Designing an antibody Fv against HypA

How does an antibody grip a surface where a small hydrophobic patch lies among charged side chains and exposed loop backbone? It has to cover the patch while giving the polar groups partners to replace the water they lose. That is the problem posed by this site on hydrogenase nickel incorporation protein HypA, from Pseudomonadota. All structures and outcomes here are computed rather than measured.

The target sequence: MHELGLSRNIVSIVRENAGDQPVSRVKLAIGPLACVETKALEFCWEIVTQDSPLNGAKLEIVEAEADTFLIKEFELGEVA

The starting antibody: VH: EVTLKESGPALVKPTQTLTLTCTFSGFSLSSTGMVVGWIRQPPGKALEWLANIYNNGNKYYNPSLKNRLTISKDTSKNQVVLTMTNMDPVDTATYYCARIRLVLLNVWGQGTMVTVSS VL: DIQMTQSPSSLSASVGDRVTITCLASEDIYNQLAWYQQKPGKAPKLLIYAADKLQSGVPSRFSGSGSGTDYTLTISSLQPEDFATYYCQQVFDRPRTFGGGTKVEIK

Structure prediction before any mutation:
Amino acid sequence: MHELGLSRNIVSIVRENAGDQPVSRVKLAIGPLACVETKALEFCWEIVTQDSPLNGAKLEIVEAEADTFLIKEFELGEVA
Amino acid sequence: EVTLKESGPALVKPTQTLTLTCTFSGFSLSSTGMVVGWIRQPPGKALEWLANIYNNGNKYYNPSLKNRLTISKDTSKNQVVLTMTNMDPVDTATYYCARIRLVLLNVWGQGTMVTVSS
Amino acid sequence: DIQMTQSPSSLSASVGDRVTITCLASEDIYNQLAWYQQKPGKAPKLLIYAADKLQSGVPSRFSGSGSGTDYTLTISSLQPEDFATYYCQQVFDRPRTFGGGTKVEIK
């Protein structure tokens, strides 16, 4: 599944910047031409994050133009 | 060995709030990869997912019940708590907690029967 | 929400029979389907995940198949301990919904 590889890449990038700190949220910008199915991406996200500091991180997806696919931001810490 | 056990009242009156506690062992709420969920089953009827909570505190609720449900964790006690408001006789069910692994309900508690009646 | 329609709702069978249970999803779930077995008074037990993969410790007489929206659980030779209620669950999208169940009874 194409979204599995995308999810793994996102986790890798976020971990490089967050280290071992818990991540509560990751925000992506995805355009209609990016060829990404959001439900599939969210499913893969739960699988690939299970055994990492990103476990339970909420994946937020906002619309973008064209073939955009990028990490806008991520939020550190535990959710109360 | 992972185990979970549900506790709470066996009888609740309509309109009251139900509070259920899942006490577990064999893993910690602070452990990476911890996910606990709640499922219910009315007598003789199908299973219905209620809520999940992750080790980081993020929560997901069944949309049909989201305004009535609250899930929380107590790290010091190895407990997850489910609260359900405005109970009605149709909410009579066996309530289970379960450990979730790779989106699957792989270890279940024994369940606790909750009856809602006057 | 993805609805799961399970059929039949019940069936009667004899030891040694081949039993087939069907689960239909309201949309494609990409083989993200689990099967559970539940005996009276007990919590459900995971049998099959990812539509066709046997959980550890589950007898090989259980098998899963299907794709897209149509999925099947098969018990190749029914045993006395297999009389139970069986549920499918889609695990692709939230809320991760269950089928209505199939009760397998002694004929």
């Amino acid at each position: 599944m194409h979204e599995l590889g995308l999810s793994r890449n996102i986790v890798s990038i976020v971990r490089e910047n967050a280290g071992d700190q818990p991540v509560s949220r990751v925000k992506l910008a995805i355009g209609p031409l990016a060829c990404v199915e959001t439900k599939a991406l969210e499913f893969c996200w739960e699988i690939v994050t299970q055994d990492s500091p990103l476990n339970g991180a909420k994946l937020e997806i906002v619309e973008a133009e064209a073939d955009t696919f990028l990490i806008k931001e991520f939020e550190l810490g535990e959710v109360a | 060995e992972v185990t979970l056990k549900e506790s709470g009242p066996a009888l609740v009156k309509p309109t009251q709030t139900l509070t259920l506690t899942c006490t577990f062992s064999g893993f910690s709420l602070s452990s990476t990869g911890m996910v606990v969920g709640w499922i219910r089953q009315p007598p003789g009827k199908a299973l219905e997912w209620l809520a999940n909570i992750y080790n980081n505190g993020n929560k997901y609720y069944n949309p049909s019940l989201k305004n009535r449900l609250t899930i929380s964790k107590d790290t010091s006690k190895n407990q997850v708590v489910l609260t359900m408001t405005n109970m009605d006789p149709v909410d009579t069910a066996t309530y289970y907690c379960a450990r979730i692994r790779l989106v699957l309900l792989n270890v279940w508690g024994q369940g606790t029967m909750v009856t809602v009646s006057s | 929400d993805i609805q799961m329609t399970q059929s039949p709702s019940s069936l009667s069978a004899s030891v040694g029979d081949r039993v087939t249970i069907t689960c239909l999803a309201s949309e494609d779930i990409y083989n993200q389907l689990a099967w559970y077995q539940q005996k009276p008074g007990k919590a459900p037990k995971l049998l099959i995940y990812a539509a066709d993969k046997l959980q550890s410790g589950v007898p090989s007489r259980f098998s899963g198949s299907g794709s897209g929206t149509d999925y099947t659980l098969t018990i190749s030779s029914l045993q006395p301990e297999d009389f139970a209620t069986y549920y499918c669950q889609q695990v692709f999208d939230r809320p991760r919904t269950f089928g209505g169940g199939t009760k397998v009874e002694i004929k």

Numbering runs sequentially along each chain, without an antibody numbering scheme. Each variant is built on and compared with the parent sequence, meaning the best design so far.

With glutamate in place of heavy-chain Asn56 and leucine in place of light-chain Arg94, is binding better or worse? Far worse, by prediction. In the parent, Asn56 in CDR-H2 hydrogen-bonds to the backbone of target Val23 and Gly56, and Arg94 in CDR-L3 forms a salt bridge with target Glu46. Glutamate lacks the amide's hydrogen-bond donor and leucine has no charge, so either could explain why the variant cannot be placed reliably.

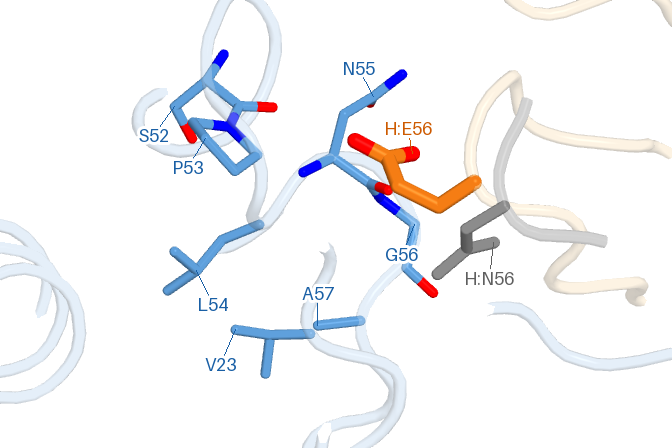
Glutamate in place of heavy-chain Asn56, overlaid on the parent pose near target Val23 and Gly56, with the old side chain gray, the new one orange and target residues blue. Here and below, any dashes link polar atoms that lie close in one sampled model; the discussion ignores those that don't recur across predictions.

Is binding lost with leucine in place of heavy-chain Gly57 and tyrosine in place of light-chain Arg94? Yes, predicted binding declines steeply, and no dependable complex emerges. Tyrosine cannot reproduce the salt bridge to target Glu46. Gly57 only grazes target Val79, but CDR-H2 may need its small size or flexibility.

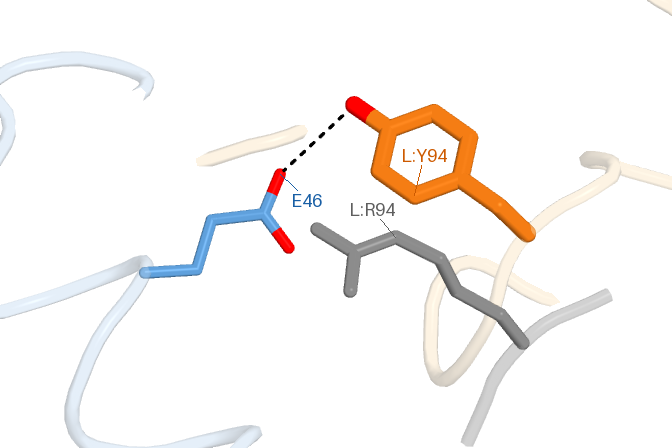
Tyrosine in place of light-chain Arg94, with target Glu46.

Would serine in place of heavy-chain Asn55 and lysine in place of heavy-chain Gly57 disrupt binding? Yes, modelled binding is severely disrupted, leaving the new contacts unknown. Heavy-chain Asn55 hydrogen-bonds to the target's own Asn55, which the shorter serine may not reach. Replacing the glycine is again a suspect.

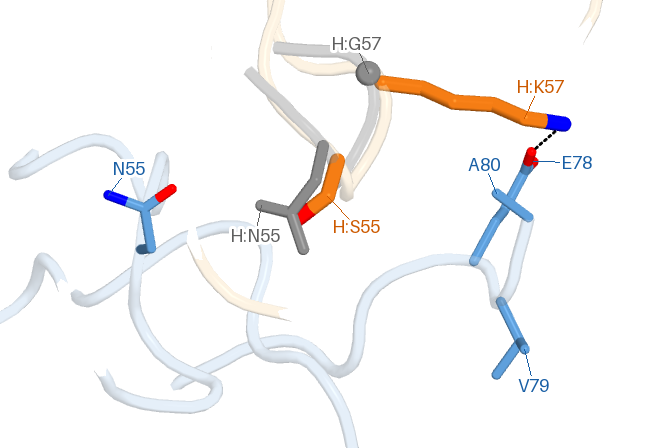
Serine and lysine in place of heavy-chain Asn55 and Gly57, with target Asn55, Glu78 and Val79.

Does the variant with leucine in place of heavy-chain Gly57 and methionine in place of light-chain Gln32 bind less well? Yes, it is predicted to bind far less well, with no clear docking position. Gln32 in CDR-L1 rests against target Phe43. Methionine usually suits an aromatic neighbor, so suspicion leans toward the glycine mutation.

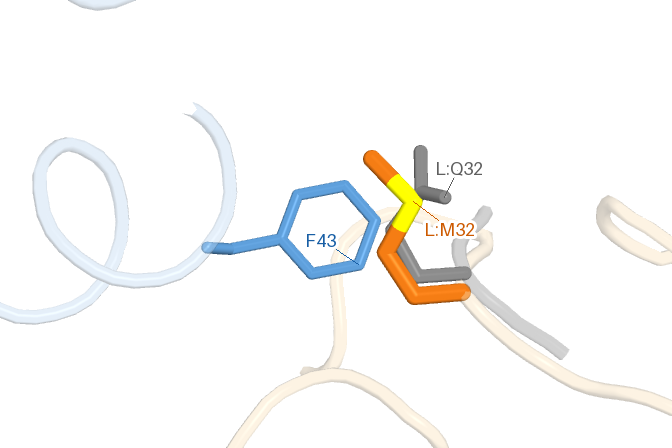
Methionine in place of light-chain Gln32, with target Phe43.

True or false: arginine in place of heavy-chain Tyr60 and valine in place of heavy-chain Ile100 would favor binding? True, predicted binding improves. Where Tyr60 merely brushes target Lys58, arginine lies against it and hydrogen-bonds to the backbone of target Ala57. In CDR-H3, Val100 turns a faint contact with target Gln50 into a hydrogen bond from its own backbone. The hydrogen bonds of heavy-chain Asn56 and Asn58 also rearrange, and neither mutation can take sole credit. Both enter the parent sequence.

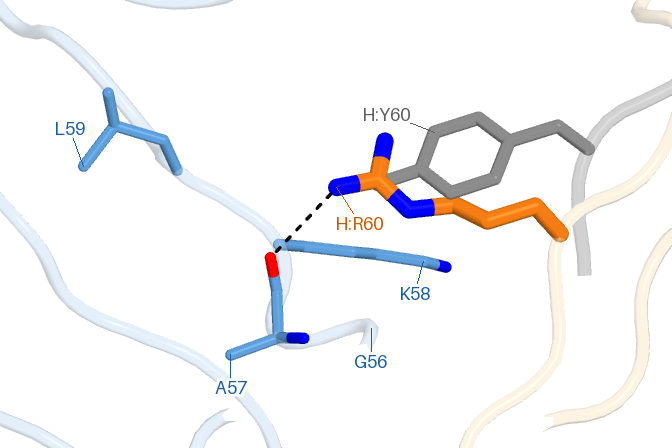
Arginine in place of heavy-chain Tyr60, with target Ala57 and Lys58.

Which binds more tightly, the parent or the variant with threonine in place of heavy-chain Arg60 and leucine in place of light-chain Asp93? The parent does, in the model. Threonine loses touch with target Ala57 and Lys58, while Leu93 still meets target Lys39 but gives up the salt bridge. Light-chain Arg94 also loses a bridge to target Glu42. Removing either charge may be the cost.

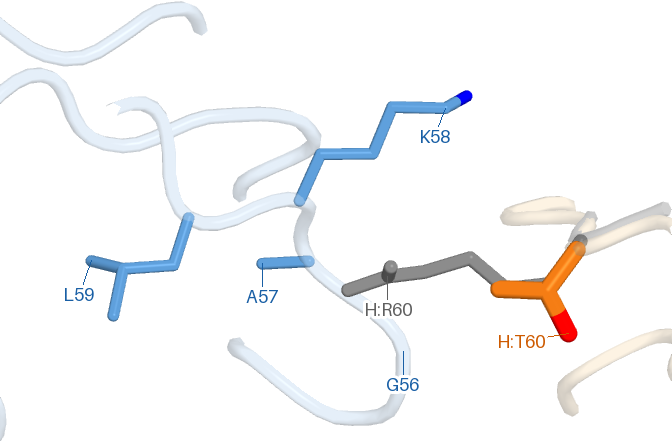
Threonine in place of heavy-chain Arg60, with target Ala57 and Lys58.

Does the variant with isoleucine in place of heavy-chain Asn56 and lysine in place of heavy-chain Val103 bind the target better or worse than the parent? Much worse in the prediction, which finds no convincing arrangement. Isoleucine's side chain cannot make the hydrogen bonds Asn56 now forms with the backbone of target Pro53 and Asn55. Val103 sits against target Glu46 and Ile47, where a long, charged lysine may fit poorly.

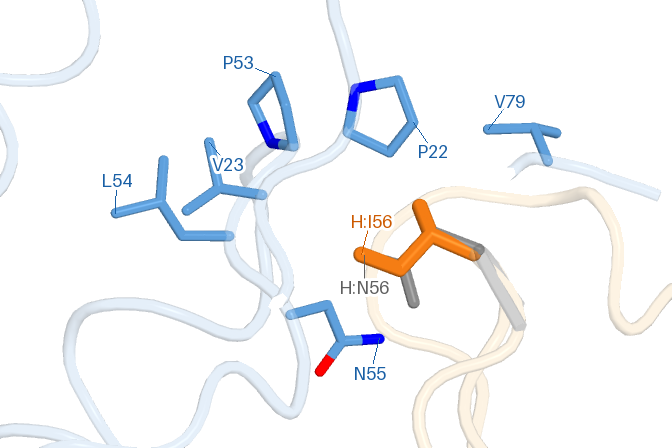
Isoleucine in place of heavy-chain Asn56, overlaid on the parent pose near target Pro22, Pro53 and Asn55.

Is binding lost with tyrosine in place of heavy-chain Arg60 and serine in place of heavy-chain Asn106? Yes, computed binding declines. The restored tyrosine drops the bond to target Ala57 and hardly reaches target Lys58. Neither residue at 106 holds a lasting contact, so position 60 is the likelier cause.

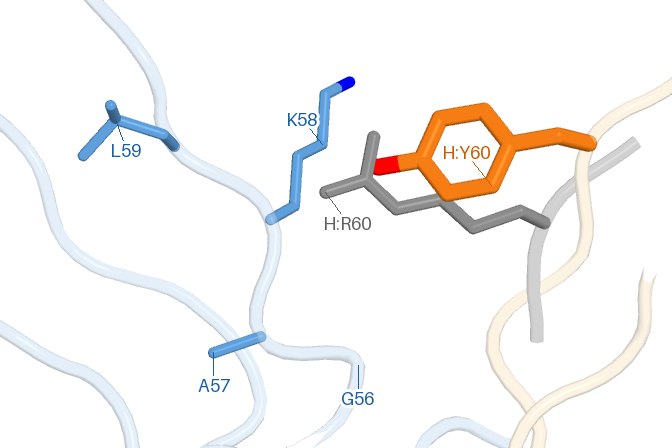
Tyrosine in place of heavy-chain Arg60, with target Ala57 and Lys58.

Would lysine in place of heavy-chain Gly57 and threonine in place of heavy-chain Val100 disrupt binding? Yes, predicted binding falls sharply and the complex becomes uncertain. Threonine could in principle keep valine's backbone bond to target Gln50. Gly57 skims target Glu78, yet a positive charge here brings no evident benefit, perhaps because the loop needs glycine.

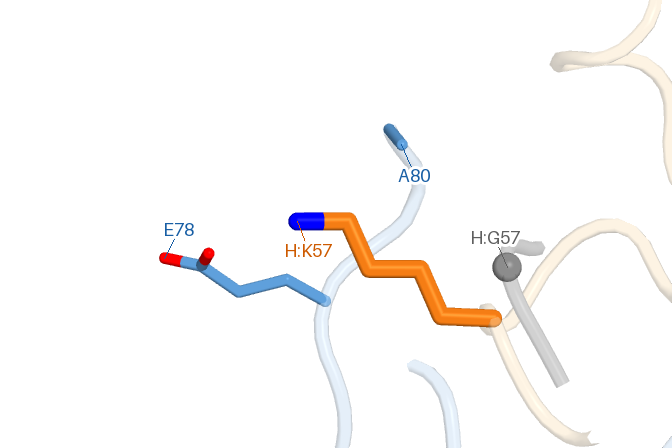
Lysine in place of heavy-chain Gly57, with target Glu78 and Ala80.

Does the variant with aspartate in place of heavy-chain Met34 and isoleucine in place of heavy-chain Asn52 bind less well? Yes, it is expected to. Position 34 in CDR-H1 loses its backbone hydrogen bond to target Asn55, suggesting that the new side chain nudges the loop. Position 52, previously without a stable contact, gains only a glancing one with target Glu46.

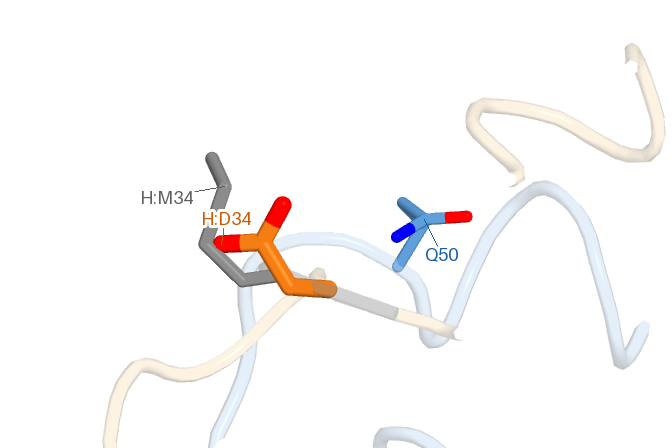
Aspartate in place of heavy-chain Met34, with target Gln50.

True or false: tyrosine in place of heavy-chain Arg101 and isoleucine in place of light-chain Phe92 would favor binding? False, they strongly disfavor it in the model. Tyrosine forfeits the salt bridge to target Asp51 and most contact with target Gln50. Phe92 covers target Lys39, Ala40 and Phe43, whereas isoleucine misses the alanine. Lost charge pairing and poorer coverage may both contribute.

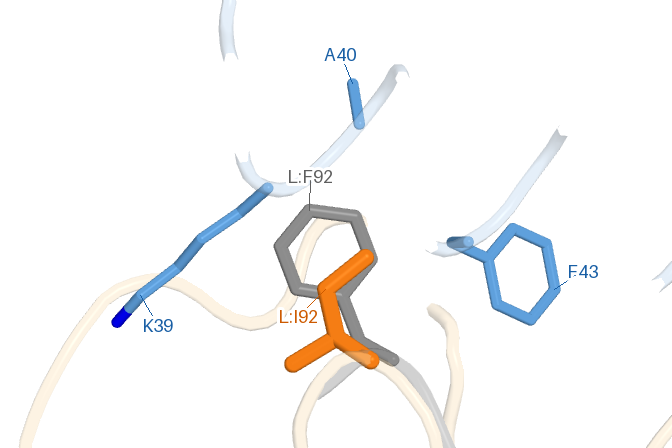
Isoleucine in place of light-chain Phe92, with target Lys39, Ala40 and Phe43.

Which binds more tightly, the parent or the variant with histidine in place of heavy-chain Gly33 and leucine in place of heavy-chain Arg101? The parent, by a wide predicted margin, and the variant's placement is unresolved. Gly33 bonds through its backbone to target Gln50, a close approach that a ring might obstruct. Leucine cannot pair with target Asp51 as arginine does.

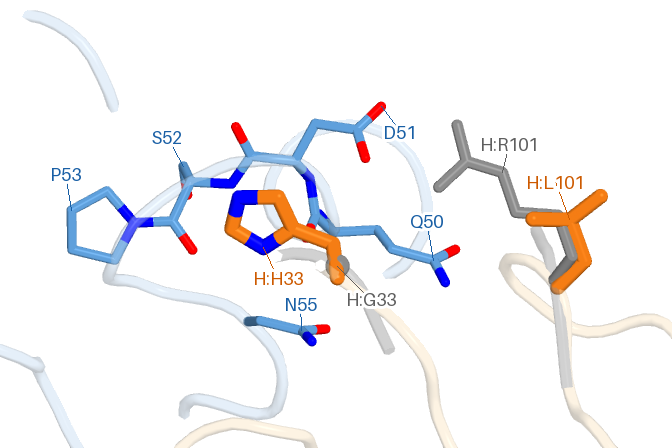
Histidine and leucine in place of heavy-chain Gly33 and Arg101, overlaid on the parent pose near target Gln50 and Asp51.

With serine in place of heavy-chain Thr32 and glutamate in place of heavy-chain Asn56, is binding better or worse? Far worse, as computed, with no trustworthy structure. Thr32 leans on target Asp51, and serine offers less surface for that. Glutamate may be repelled by the target backbone oxygens to which asparagine can donate hydrogen bonds.

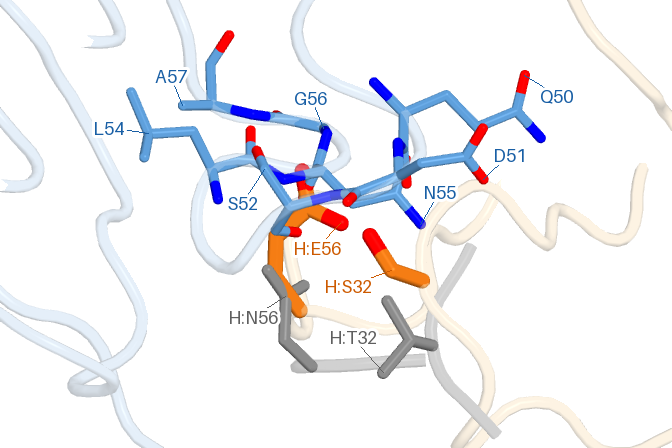
Serine and glutamate in place of heavy-chain Thr32 and Asn56, overlaid on the parent pose near target Asp51 and Asn55.

Is binding lost with histidine in place of heavy-chain Tyr54 and glutamate in place of light-chain Gln32? Yes, predicted binding drops heavily, and the geometry is unclear. Tyr54 hydrogen-bonds to target Glu46 and lies over target Asn55 and Gly56, a span histidine may be too short to cover. Glutamate would also put a charge beside target Phe43.

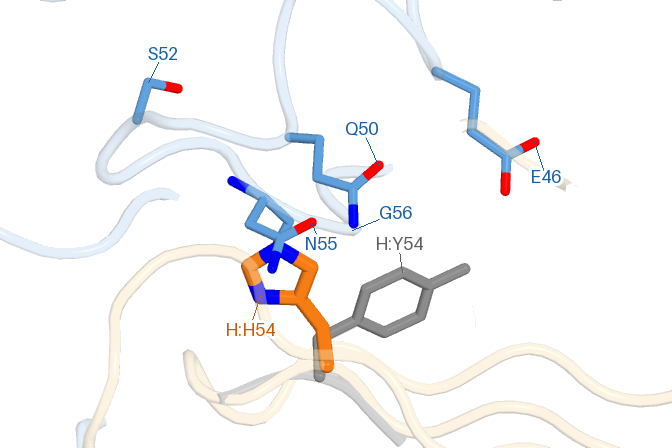
Histidine in place of heavy-chain Tyr54, overlaid on the parent pose near target Glu46, Asn55 and Gly56.

Would lysine in place of both heavy-chain Asn55 and heavy-chain Arg60 disrupt binding? No, it enhances predicted binding. Position 55 trades its hydrogen bond to target Asn55 for a salt bridge with target Glu78, and the backbone of heavy-chain Thr32 picks up that asparagine. Lys60 keeps arginine's charge but not its contacts with target Ala57 and Lys58. The new bridge plausibly drives the gain, though it is not tested alone. Both lysines join the parent sequence.

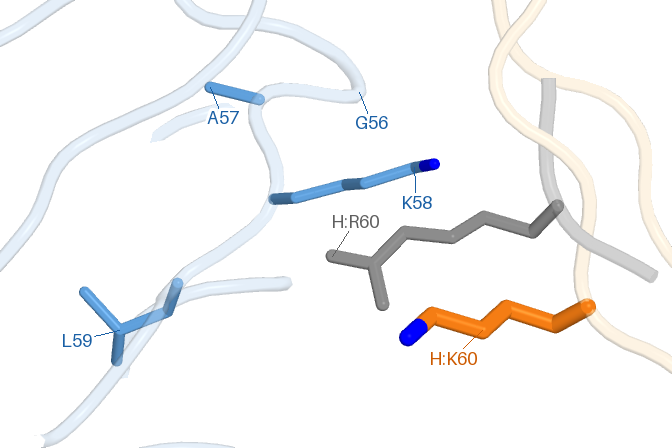
Lysine in place of heavy-chain Arg60, with target Ala57 and Lys58.

Does the variant with isoleucine in place of heavy-chain Gly57 and asparagine in place of light-chain Arg96 bind less well? Yes, far less well in the model, which cannot dock it with certainty. Asparagine removes a salt bridge to target Glu46. Branched isoleucine may also strain the loop where glycine just reaches target Val79.

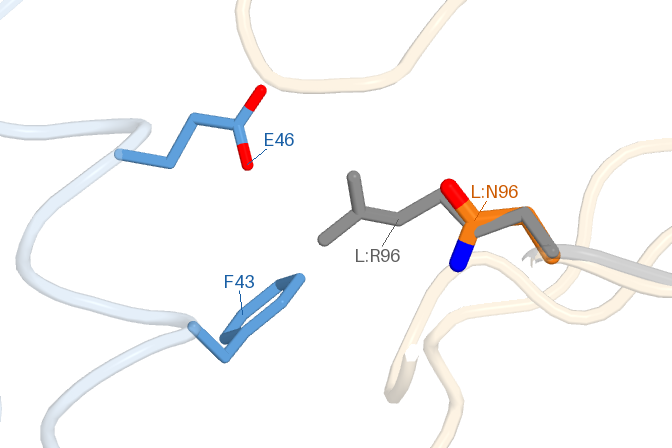
Asparagine in place of light-chain Arg96, overlaid on the parent pose near target Phe43 and Glu46.

True or false: glycine in place of heavy-chain Asn56 and serine in place of light-chain Asp52 would favor binding? False, predicted binding is much weaker. Position 56 loses its hydrogen bonds to target Val23, Gly56 and Val79, the antibody shifts, and heavy-chain Lys55 parts from target Glu78. Light-chain position 52 has no consistent contact either way, which points to Asn56 as an anchor.

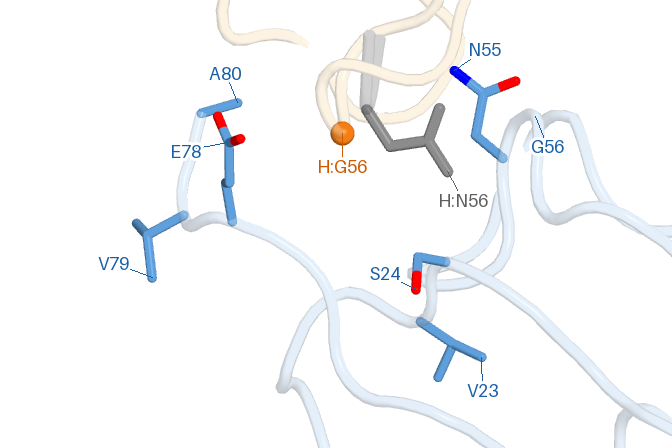
Glycine in place of heavy-chain Asn56, with target Val23, Gly56 and Val79.

Which binds more tightly, the parent or the variant with serine in place of heavy-chain Thr32 and proline in place of heavy-chain Val103? The parent is predicted to, by far, and the variant has no well-defined fit. Thr32 nestles against target Asp51 and Ser52, and Val103 against target Phe43 and Glu46. Serine may loosen the first contact, while proline may distort CDR-H3.

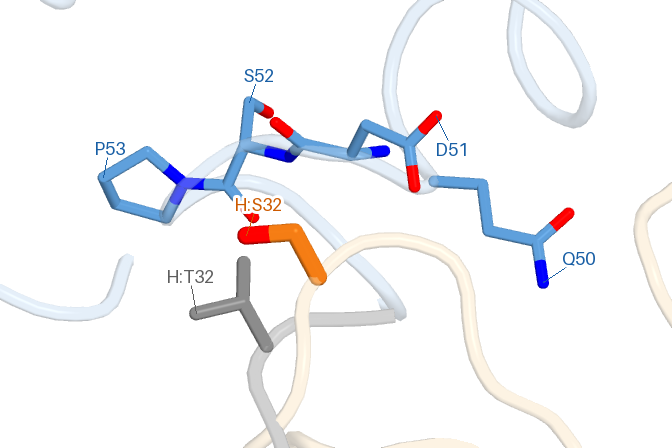
Serine in place of heavy-chain Thr32, overlaid on the parent pose near target Asp51 and Ser52.

The best design overall carries heavy-chain Lys55, Lys60 and Val100. It is predicted to bind far better than the starting antibody, with a confidently modelled interface.

Its sequence: VH: EVTLKESGPALVKPTQTLTLTCTFSGFSLSSTGMVVGWIRQPPGKALEWLANIYKNGNKKYNPSLKNRLTISKDTSKNQVVLTMTNMDPVDTATYYCARVRLVLLNVWGQGTMVTVSS VL: DIQMTQSPSSLSASVGDRVTITCLASEDIYNQLAWYQQKPGKAPKLLIYAADKLQSGVPSRFSGSGSGTDYTLTISSLQPEDFATYYCQQVFDRPRTFGGGTKVEIK

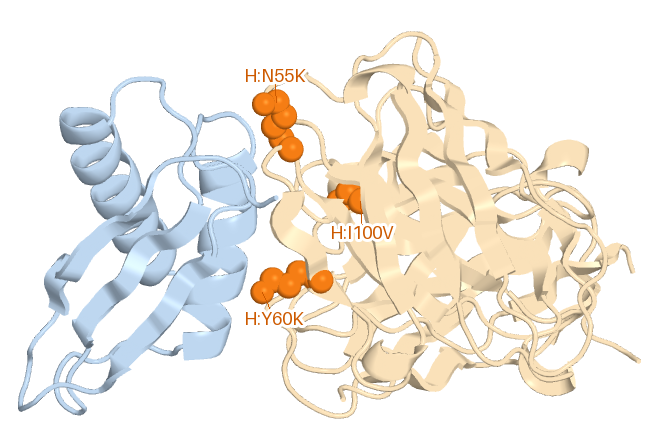
The whole final complex, with the target pale blue, the antibody pale orange and side chains that differ from the start as orange spheres.

What does this target want from a binder? The predictions favor complementary charges: light-chain Arg94 and Arg96 for target Glu46, heavy-chain Arg101 for target Asp51, heavy-chain Lys55 for target Glu78, and light-chain Glu27 and Asp93 for target Lys39. They favor hydrophobic cover over target Phe43 and Ile47, supplied by light-chain Phe92 and heavy-chain Leu102 and Val103. Along the target's loops, they favor heavy-chain side chains that both fit closely and donate hydrogen bonds, notably Tyr54 and Asn56, while the backbones of CDR-H1 and CDR-H3 hold target Gln50. A positive residue at heavy-chain position 60 may help, although its contacts do not fully explain why.

The predictions argue against removing those salt bridges, replacing the amide of heavy-chain Asn56 or adding bulk at heavy-chain Gly57. Because the mutations come in pairs, each single-position preference remains an inference.